# Designing a minibinder against an Lrp family transcriptional regulator

The target is a DNA-binding Lrp family transcriptional regulator from Pseudomonadota.

Target sequence: MEETGVIQGYTATLDRRQVGLGVLAFIRVKIDSHSEAEAEKFSHDVLKLSEVVACYSIAGDADFLLQVVAADLDSYADFAMAVVRRLPRIKEMQTTFVLKEIKAFKGFPLDVEQR

Starting binder sequence: GEEDEEEIRKIIERFRRRMEEDEEELEAEVEDLAEDGDDEDAEEAEEELEDWKDLMRQFMKNFQKQLRKLLRALQ

This is the structural model for those sequences.
């Protein structure tokens, strides 16, 4: 499993509210990019933002989907301003707050046995 | 309720104040470039300022809507 690269590492699953991260949001970002190099720069720079716990290049109206955590709404607002100032070529940015986590990500399923 | 609207108002006002500070910095940069005779650079900075204003307007409209949805869900 590890020898084949199927297991890439080990981590604990944390309760974000117990560690003081009360805000969970998604940010859809559209960039005004003229080349793959500019899109790669956006991707590289987003890796430096600790508030971004996941980032996806997506199909559709936006170019990227960022999963963001913050302590509270004030911290989230500060982070959003930092995104605008630090990430290159943002044309549109839209926040969607998570109201309730119905099923939180717990890791990828293995092929579980059927009955 | 009335406390929820006050919370939204405070958050929006803090964000608006930060946006105004950033706008003033960008406007000063444009003015400095124009005073130095760097006309092409000043025009470029002015275009960036207008793009930044458009982005902030769009973001704030969405942000206010999302804040109201979040606070209503807490009731």
């Amino acid at each position: 499993m590890e020898e084949t690269g199927v297991i890439q590492g080990y981590t604990a699953t944390l309760d974000r509210r117990q560690v003081g991260l009360g805000v969970l949001a998604f940010i859809r970002v559209k960039i005004d990019s003229h080349s793959e190099a500019e899109a790669e720069k956006f991707s590289h720079d987003v890796l430096k933002l600790s508030e971004v716990v996941a980032c996806y290049s997506i199909a559709g109206d936006a170019d990227f989907l960022l999963q963001v955590v913050a302590a509270d709404l004030d911290s989230y607002a500060d982070f959003a301003m930092a995104v605008v100032r630090r990430l290159p070529r943002i044309k549109e940015m839209q926040t969607t707050f998570v109201l309730k986590e119905i099923k939180a990500f717990k890791g990828f399923p293995l092929d579980v046995e059927q009955r | 309720g009335e406390e929820d609207e006050e919370e939204i108002r405070k958050i929006i006002e803090r964000f608006r104040r930060r946006m105004e500070e950033d706008e003033e910095e960008l406007e000063a940069e444009v003015e400095d470039l124009a005073e130095d005779g760097d006309d092409e650079d000043a025009e470029e900075a002015e275009e960036e300022l207008e793009d930044w204003k458009d982005l902030m307007r769009q973001f704030m409209k969405n942000f206010q809507k999302q804040l109201r949805k979040l606070l209503r869900a807490l009731q």

All structures and binding effects described here are computed, and none has been measured.

1. The first mutant makes three swaps in the binder: F to L at position 15, L to H at position 55 and L to I at position 70. It is predicted to bind far worse than the starting design, which remains the baseline. Originally, F15 in the binder's first helix rests against target A77 and M81. In the second helix, L55 meets target V84, I90 and E92, while L70 meets target L73, F97 and L99. The mutant cannot be placed reliably on the target, and with three largely nonpolar patches altered together, no single swap can be blamed.

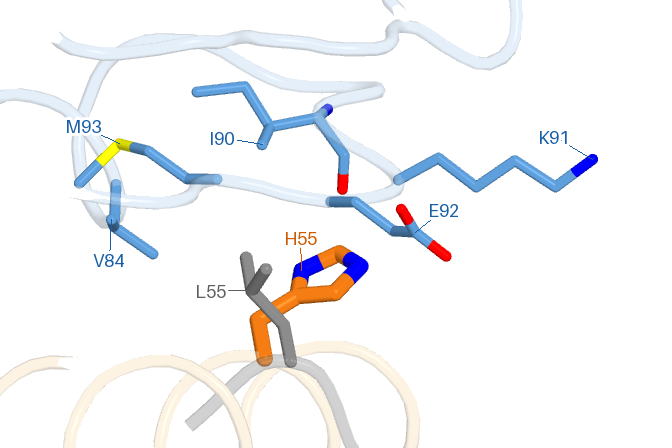
L to H at binder position 55, with the old side chain gray, the new one orange and target residues, including V84, I90 and E92, blue. These views use one predicted model apiece and draw its polar contacts as dashes; the discussion ignores those that don't recur across predictions.

2. Swapping L to G at position 55, on its own, is predicted to weaken binding greatly. No dependable model of the complex emerges, but glycine has no side chain to replace leucine against target V84 and I90, and it tends to destabilize helices. Either effect could account for the loss. The baseline keeps L55.

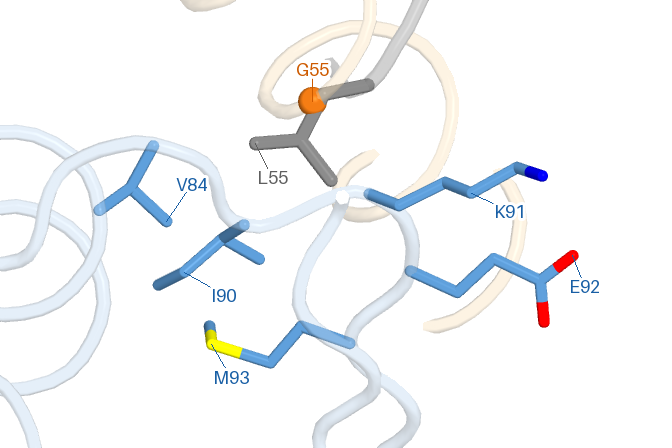
L to G at binder position 55, beside target V84, I90 and E92.

3. With D to Y at position 22, in the first helix, the design is predicted to bind better. The aspartate forms a salt bridge with target R85. Tyrosine gives up that charge pairing but still lies against the arginine, and binder W52 now reaches target V84 and R85 as well. Broad aromatic cover of this part of the target helix appears to be worth more than the salt bridge. This mutant becomes the baseline.

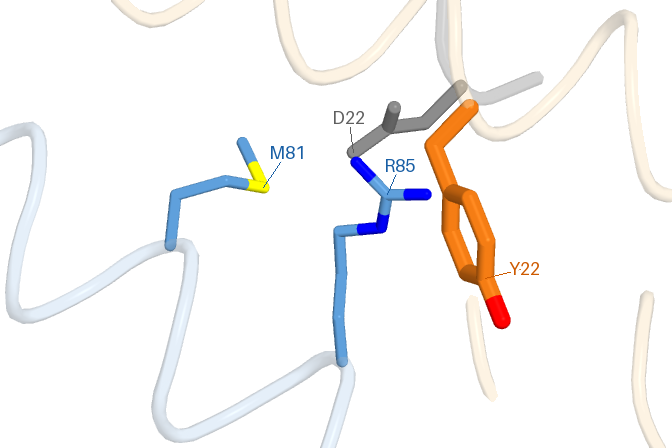
D to Y at binder position 22, with target M81 and R85.

4. The next mutant combines R to Y at position 14 with L to H at position 55, and is predicted to bind far worse. In the baseline, binder R14 pairs with target D74, and binder L55 sits against target V84 and I90. The new contacts are unknown because the mutant's placement is uncertain. A polar histidine plausibly suits that nonpolar patch poorly, though the two swaps are not separated here. Neither is kept.

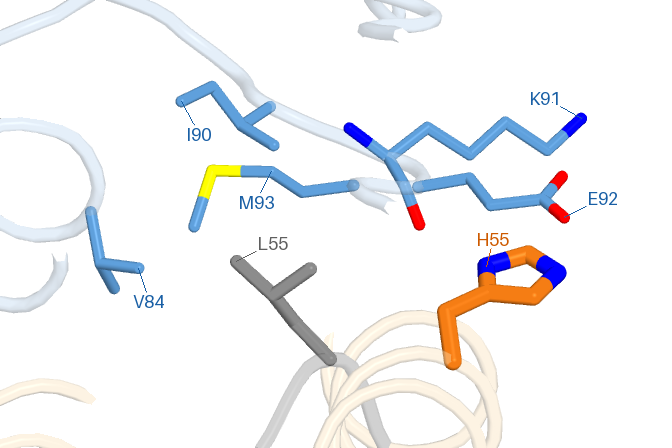
L to H at binder position 55, near target V84, I90 and E92.

5. Taken alone, R to Y at position 14 is predicted to weaken binding. The tyrosine contacts target A77 and D78 and hydrogen bonds to the latter, but the salt bridge to target D74 is gone. Binder W52 also loses target R85, and binder F59 loses target A80. A positive charge seems the better match for this acidic stretch, so R14 stays. The penalty is smaller than in mutant 4, suggesting that histidine at position 55 does additional harm there.

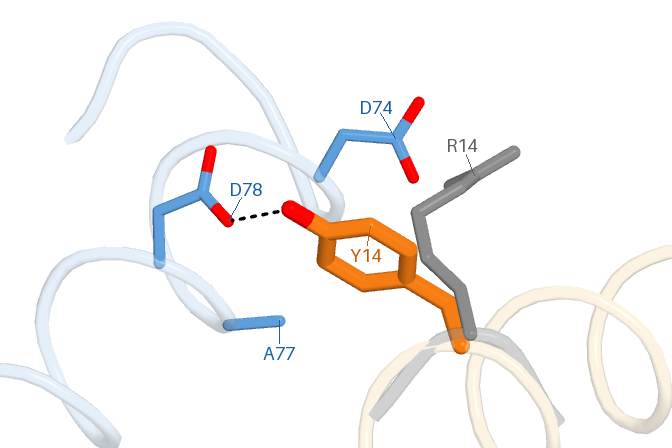
R to Y at binder position 14, with target D74, A77 and D78.

6. Together, R to Y at position 18, L to K at position 67 and L to F at position 70 are predicted to weaken binding greatly, and all are discarded. In the baseline, binder R18 forms a salt bridge with target D78 and lies along target M81, while binder L67 and L70 both cover target L73 and F97. With no trustworthy structure for the mutant, the cause can only be inferred: it removes a charge partner and puts a charged lysine opposite a hydrophobic surface.

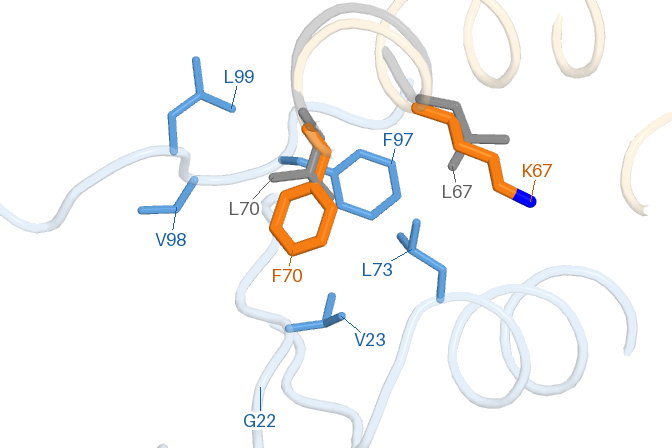
L to F at binder position 70 and L to K at position 67, near target L73, F97 and L99.

7. Swapping L to Y at position 70 leaves predicted binding about the same. Tyrosine keeps the leucine's contacts with target L73, F97 and L99 and adds a hydrogen bond to the backbone of target G22, while binder F63 gains target A77. The site seems to have room for a ring, but the new bond may only repay the cost of taking the hydroxyl out of water. The baseline retains L70.

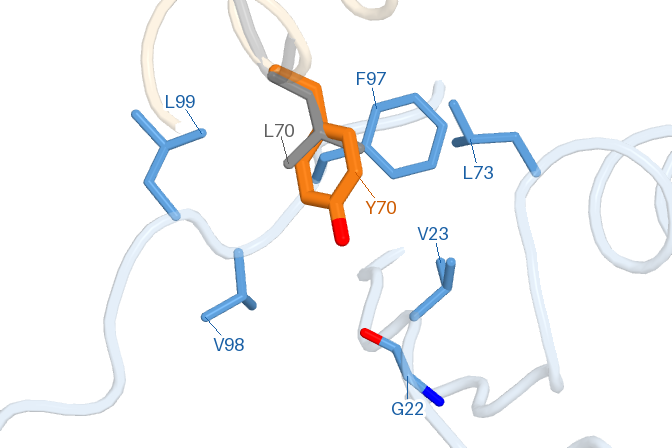
L to Y at binder position 70, with target G22, L73, F97 and L99.

8. A mutant with D to N at position 51 and W to Y at position 52, both in the second helix, is predicted to bind better. Neither residue at position 51 makes lasting contact with the target. Y52 keeps the tryptophan's contact with target V84 but not with R85. Elsewhere, binder Y22 gains target M81, and binder Q58 loses its hydrogen bond to the backbone of target M93. The smaller ring may let Y22 settle more closely, or removing a negative charge may help; the contacts do not decide between these. Both swaps enter the baseline.

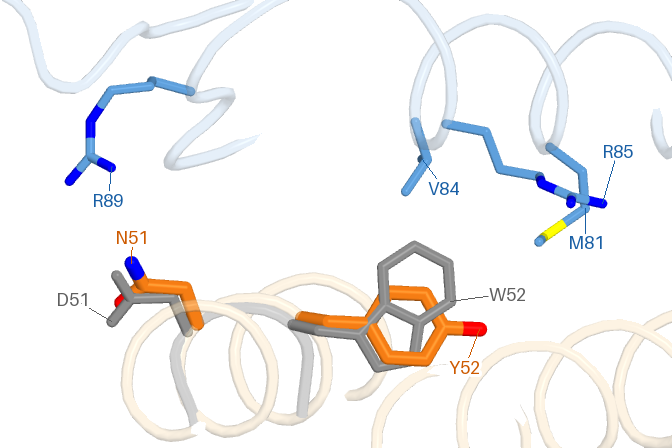
W to Y at binder position 52 and D to N at position 51, near target M81, V84 and R85.

9. Combining M to A at position 19, E to Q at position 48 and L to G at position 55 is predicted to weaken binding. Binder position 19 only grazes target M81 before and after, and Q48 just brushes target R89. The larger change is at position 55, where leucine's contacts with target V84, I90, E92 and M93 give way to a faint touch on K91. Given mutant 2, glycine is the likeliest cause. The baseline is unchanged.

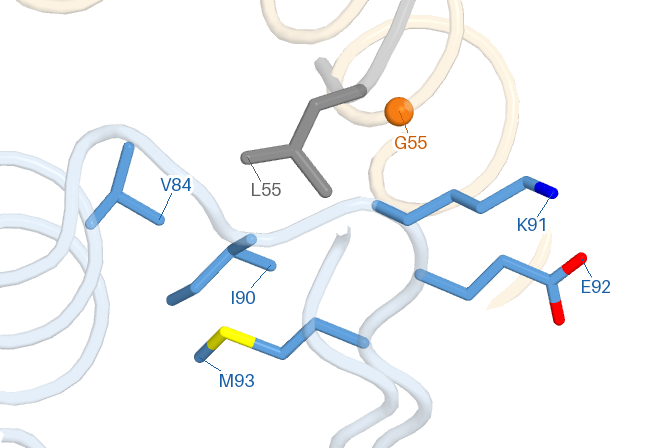
L to G at binder position 55, with target V84 and I90 through M93.

10. With L to I at position 55, the design is predicted to bind worse. Isoleucine keeps target I90 and picks up K91, but loses V84, E92 and M93. Target M81 meanwhile gains binder Y52 and loses binder R18. Leucine and isoleucine are alike in size and hydrophobicity, so shape probably matters: branching next to the backbone seems to keep isoleucine from spanning the target's helix and strand. L55 stays.

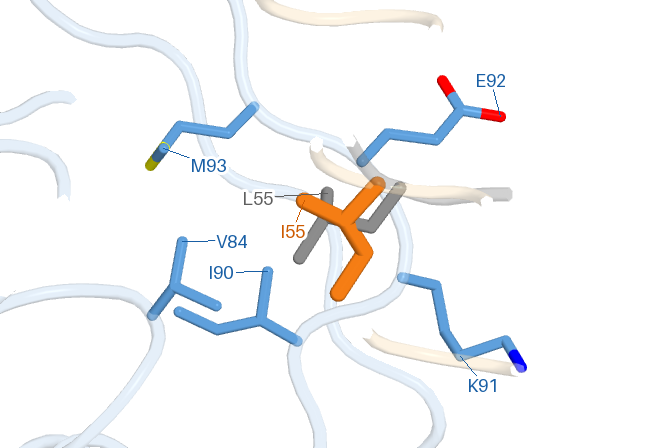
L to I at binder position 55, beside target V84, I90, K91 and M93.

11. This mutant carries R to F at position 18, V to I at position 30 and N to D at position 51, and is predicted to bind worse. F18 reaches target M81, V84 and R85 but gives up the salt bridge to target D78, which binder R14 takes over. Position 30 stays off the interface, while D51 brings a negative charge near target D32. Binder Y22, L55 and F59 lose target M81, V84 and A80, respectively. The new ring may displace its neighbors, and charge repulsion may add to the cost. None of the swaps is kept.

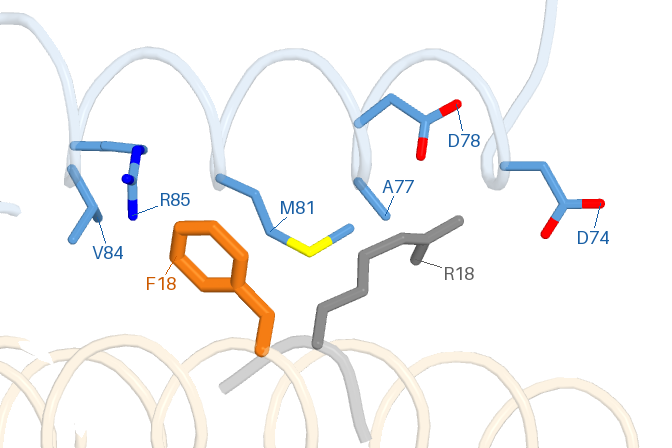
R to F at binder position 18, with target D78, M81, V84 and R85.

12. Swapping Y to G at position 22 is predicted to weaken binding. The tyrosine covers target M81 and R85, whereas glycine scarcely reaches R85. Binder Q58 regains its hydrogen bond to the backbone of target M93, without making up the loss. Read with mutant 3, this supports a role for the ring's broad surface, although glycine may also loosen the helix. The baseline keeps Y22.

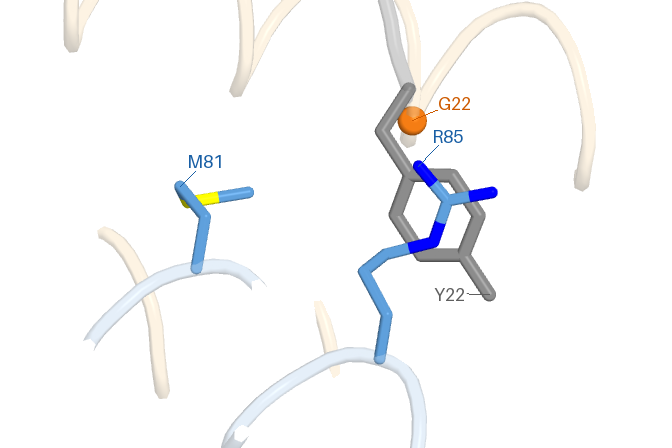
Y to G at binder position 22, beside target M81 and R85.

13. A mutant with A to V at position 42 and L to Y at position 70 is predicted to bind about as well as the baseline. Position 42 has no stable target contact with either side chain. In this baseline, L70 meets target L73 and L99; tyrosine adds target F97 and the hydrogen bond to the backbone of target G22. Binder Q58 also bonds to target M93 again. The extra contacts bring no clear predicted gain, and neither swap is carried forward.

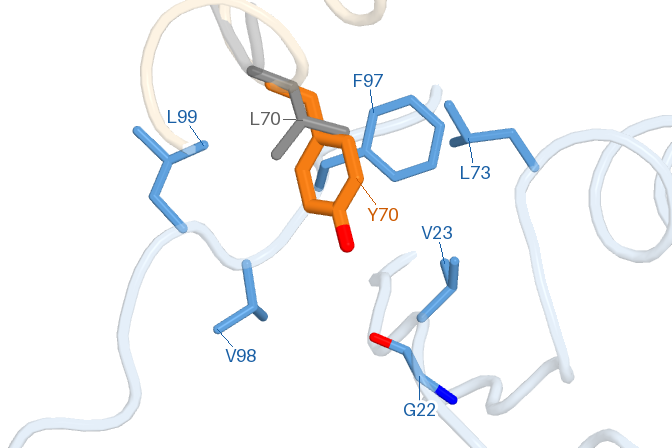
L to Y at binder position 70, near target G22, L73, F97 and L99.

14. The swaps Y to R at position 52, L to M at position 55 and L to R at position 67 are together predicted to weaken binding greatly. Where Y52 rests on target V84, R52 only skims V84, R85 and P88. M55 preserves most of the leucine's contacts, but R67 loses target L73 and F97. Nearby, binder F63 loses target Y76 and binder L70 loses target L99, and gains elsewhere do not compensate. Placing charged arginines at hydrophobic sites is the likely problem, though no swap is isolated. The baseline stands.

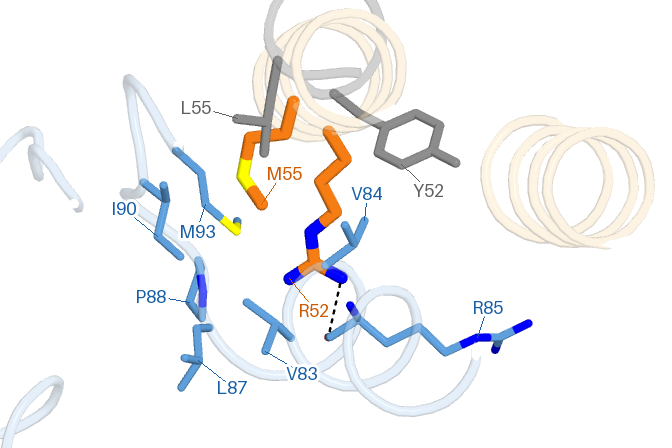
L to M at binder position 55 and Y to R at position 52, with target V84, R85, P88, I90 and M93.

15. With F to V at position 15, Y to F at position 22 and F to A at position 59, the design is predicted to bind worse. In the baseline, binder F15 covers target A77, A80 and M81, and binder F59 covers target A80 and M93. Their smaller replacements make only glancing contact, and F22 keeps target R85 but loses M81. Binder R14 and M19 gain contacts, apparently too little to replace the missing nonpolar bulk. These swaps are dropped.

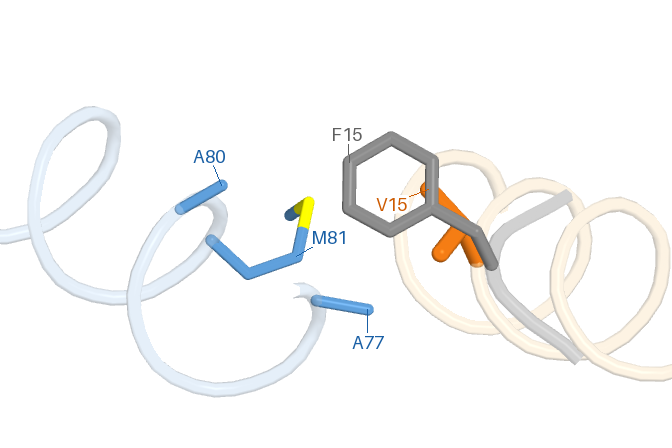
F to V at binder position 15, with target A77, A80 and M81.

16. Made alone on the current baseline, L to Y at position 70 leaves predicted binding essentially unchanged. As in mutant 13, tyrosine keeps target L73 and L99, adds F97 and hydrogen bonds to the backbone of target G22. The agreement suggests that the swap at position 42 was not masking a benefit. L70 remains.

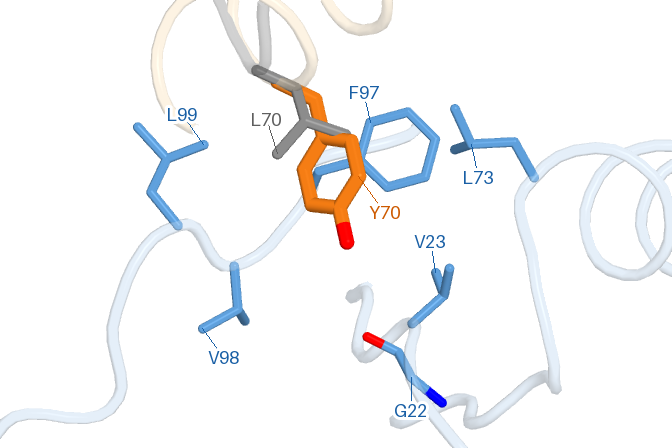
L to Y at binder position 70, beside target G22, L73, F97 and L99.

17. A mutant with F to M at position 15, Q to K at position 58 and L to V at position 67 is predicted to bind better. Binder Q58 only brushes target K91 and E92, whereas K58 forms a salt bridge with E92. M15 keeps target A77 and M81 but not A80, and V67 keeps target L73 but not F97. Binder R18 gains target A77 and a hydrogen bond to the backbone of target D74. The new charge pair may help, and flexible methionine may make room for R18, but the credit cannot be divided. All three swaps are kept.

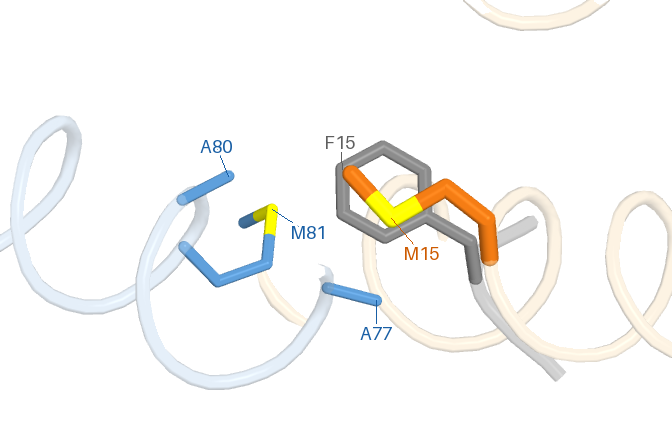
F to M at binder position 15, with target A77, A80 and M81.

Mutant 17 is the best design overall and is predicted to bind far better than the start. It carries the new binder residues M15, Y22, N51, Y52, K58 and V67.

Final binder sequence: GEEDEEEIRKIIERMRRRMEEYEEELEAEVEDLAEDGDDEDAEEAEEELENYKDLMRKFMKNFQKQVRKLLRALQ

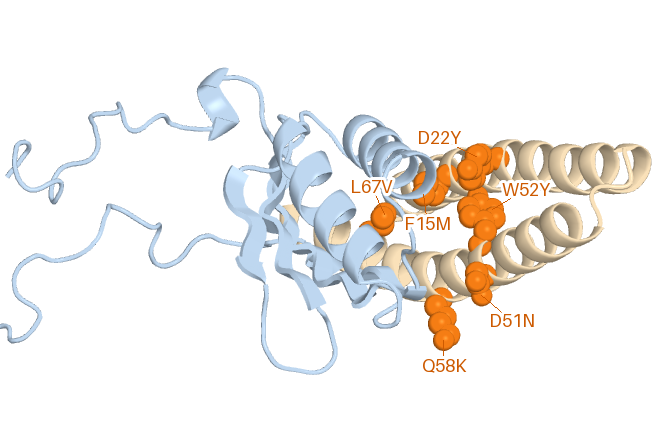
The whole final complex, with the target pale blue, the binder pale orange and the side chains that differ from the start as orange spheres.

The predictions favor a binder that lays a hydrophobic face across the target's helix and neighboring strand. At binder position 55 they favor leucine, against target V84 and I90. Tyrosines at binder positions 22 and 52 suit target M81, V84 and R85, while sizable nonpolar residues at 15 and 59 cover target A77, A80, M81 and M93. Near target L73 and F97, position 67 appears to need a nonpolar side chain, and position 70 accepts leucine or tyrosine. Binder F63 adds to this face, and binder N62 and Q66 hydrogen bond to the backbone of target T95 and F97, though no swap tests those positions.

Around that face, the predictions favor complementary charges: binder R14 and R18 opposite target D74 and D78, binder K58 opposite target E92, and perhaps a neutral residue at position 51 near target D32. They argue against glycine at 22 or 55, histidine or isoleucine at 55, and tyrosine at 14. Less certainly, because the evidence comes from combined swaps, they also disfavor aromatic rings at 18, positive charges at 52 or 67, and small side chains at 15 and 59.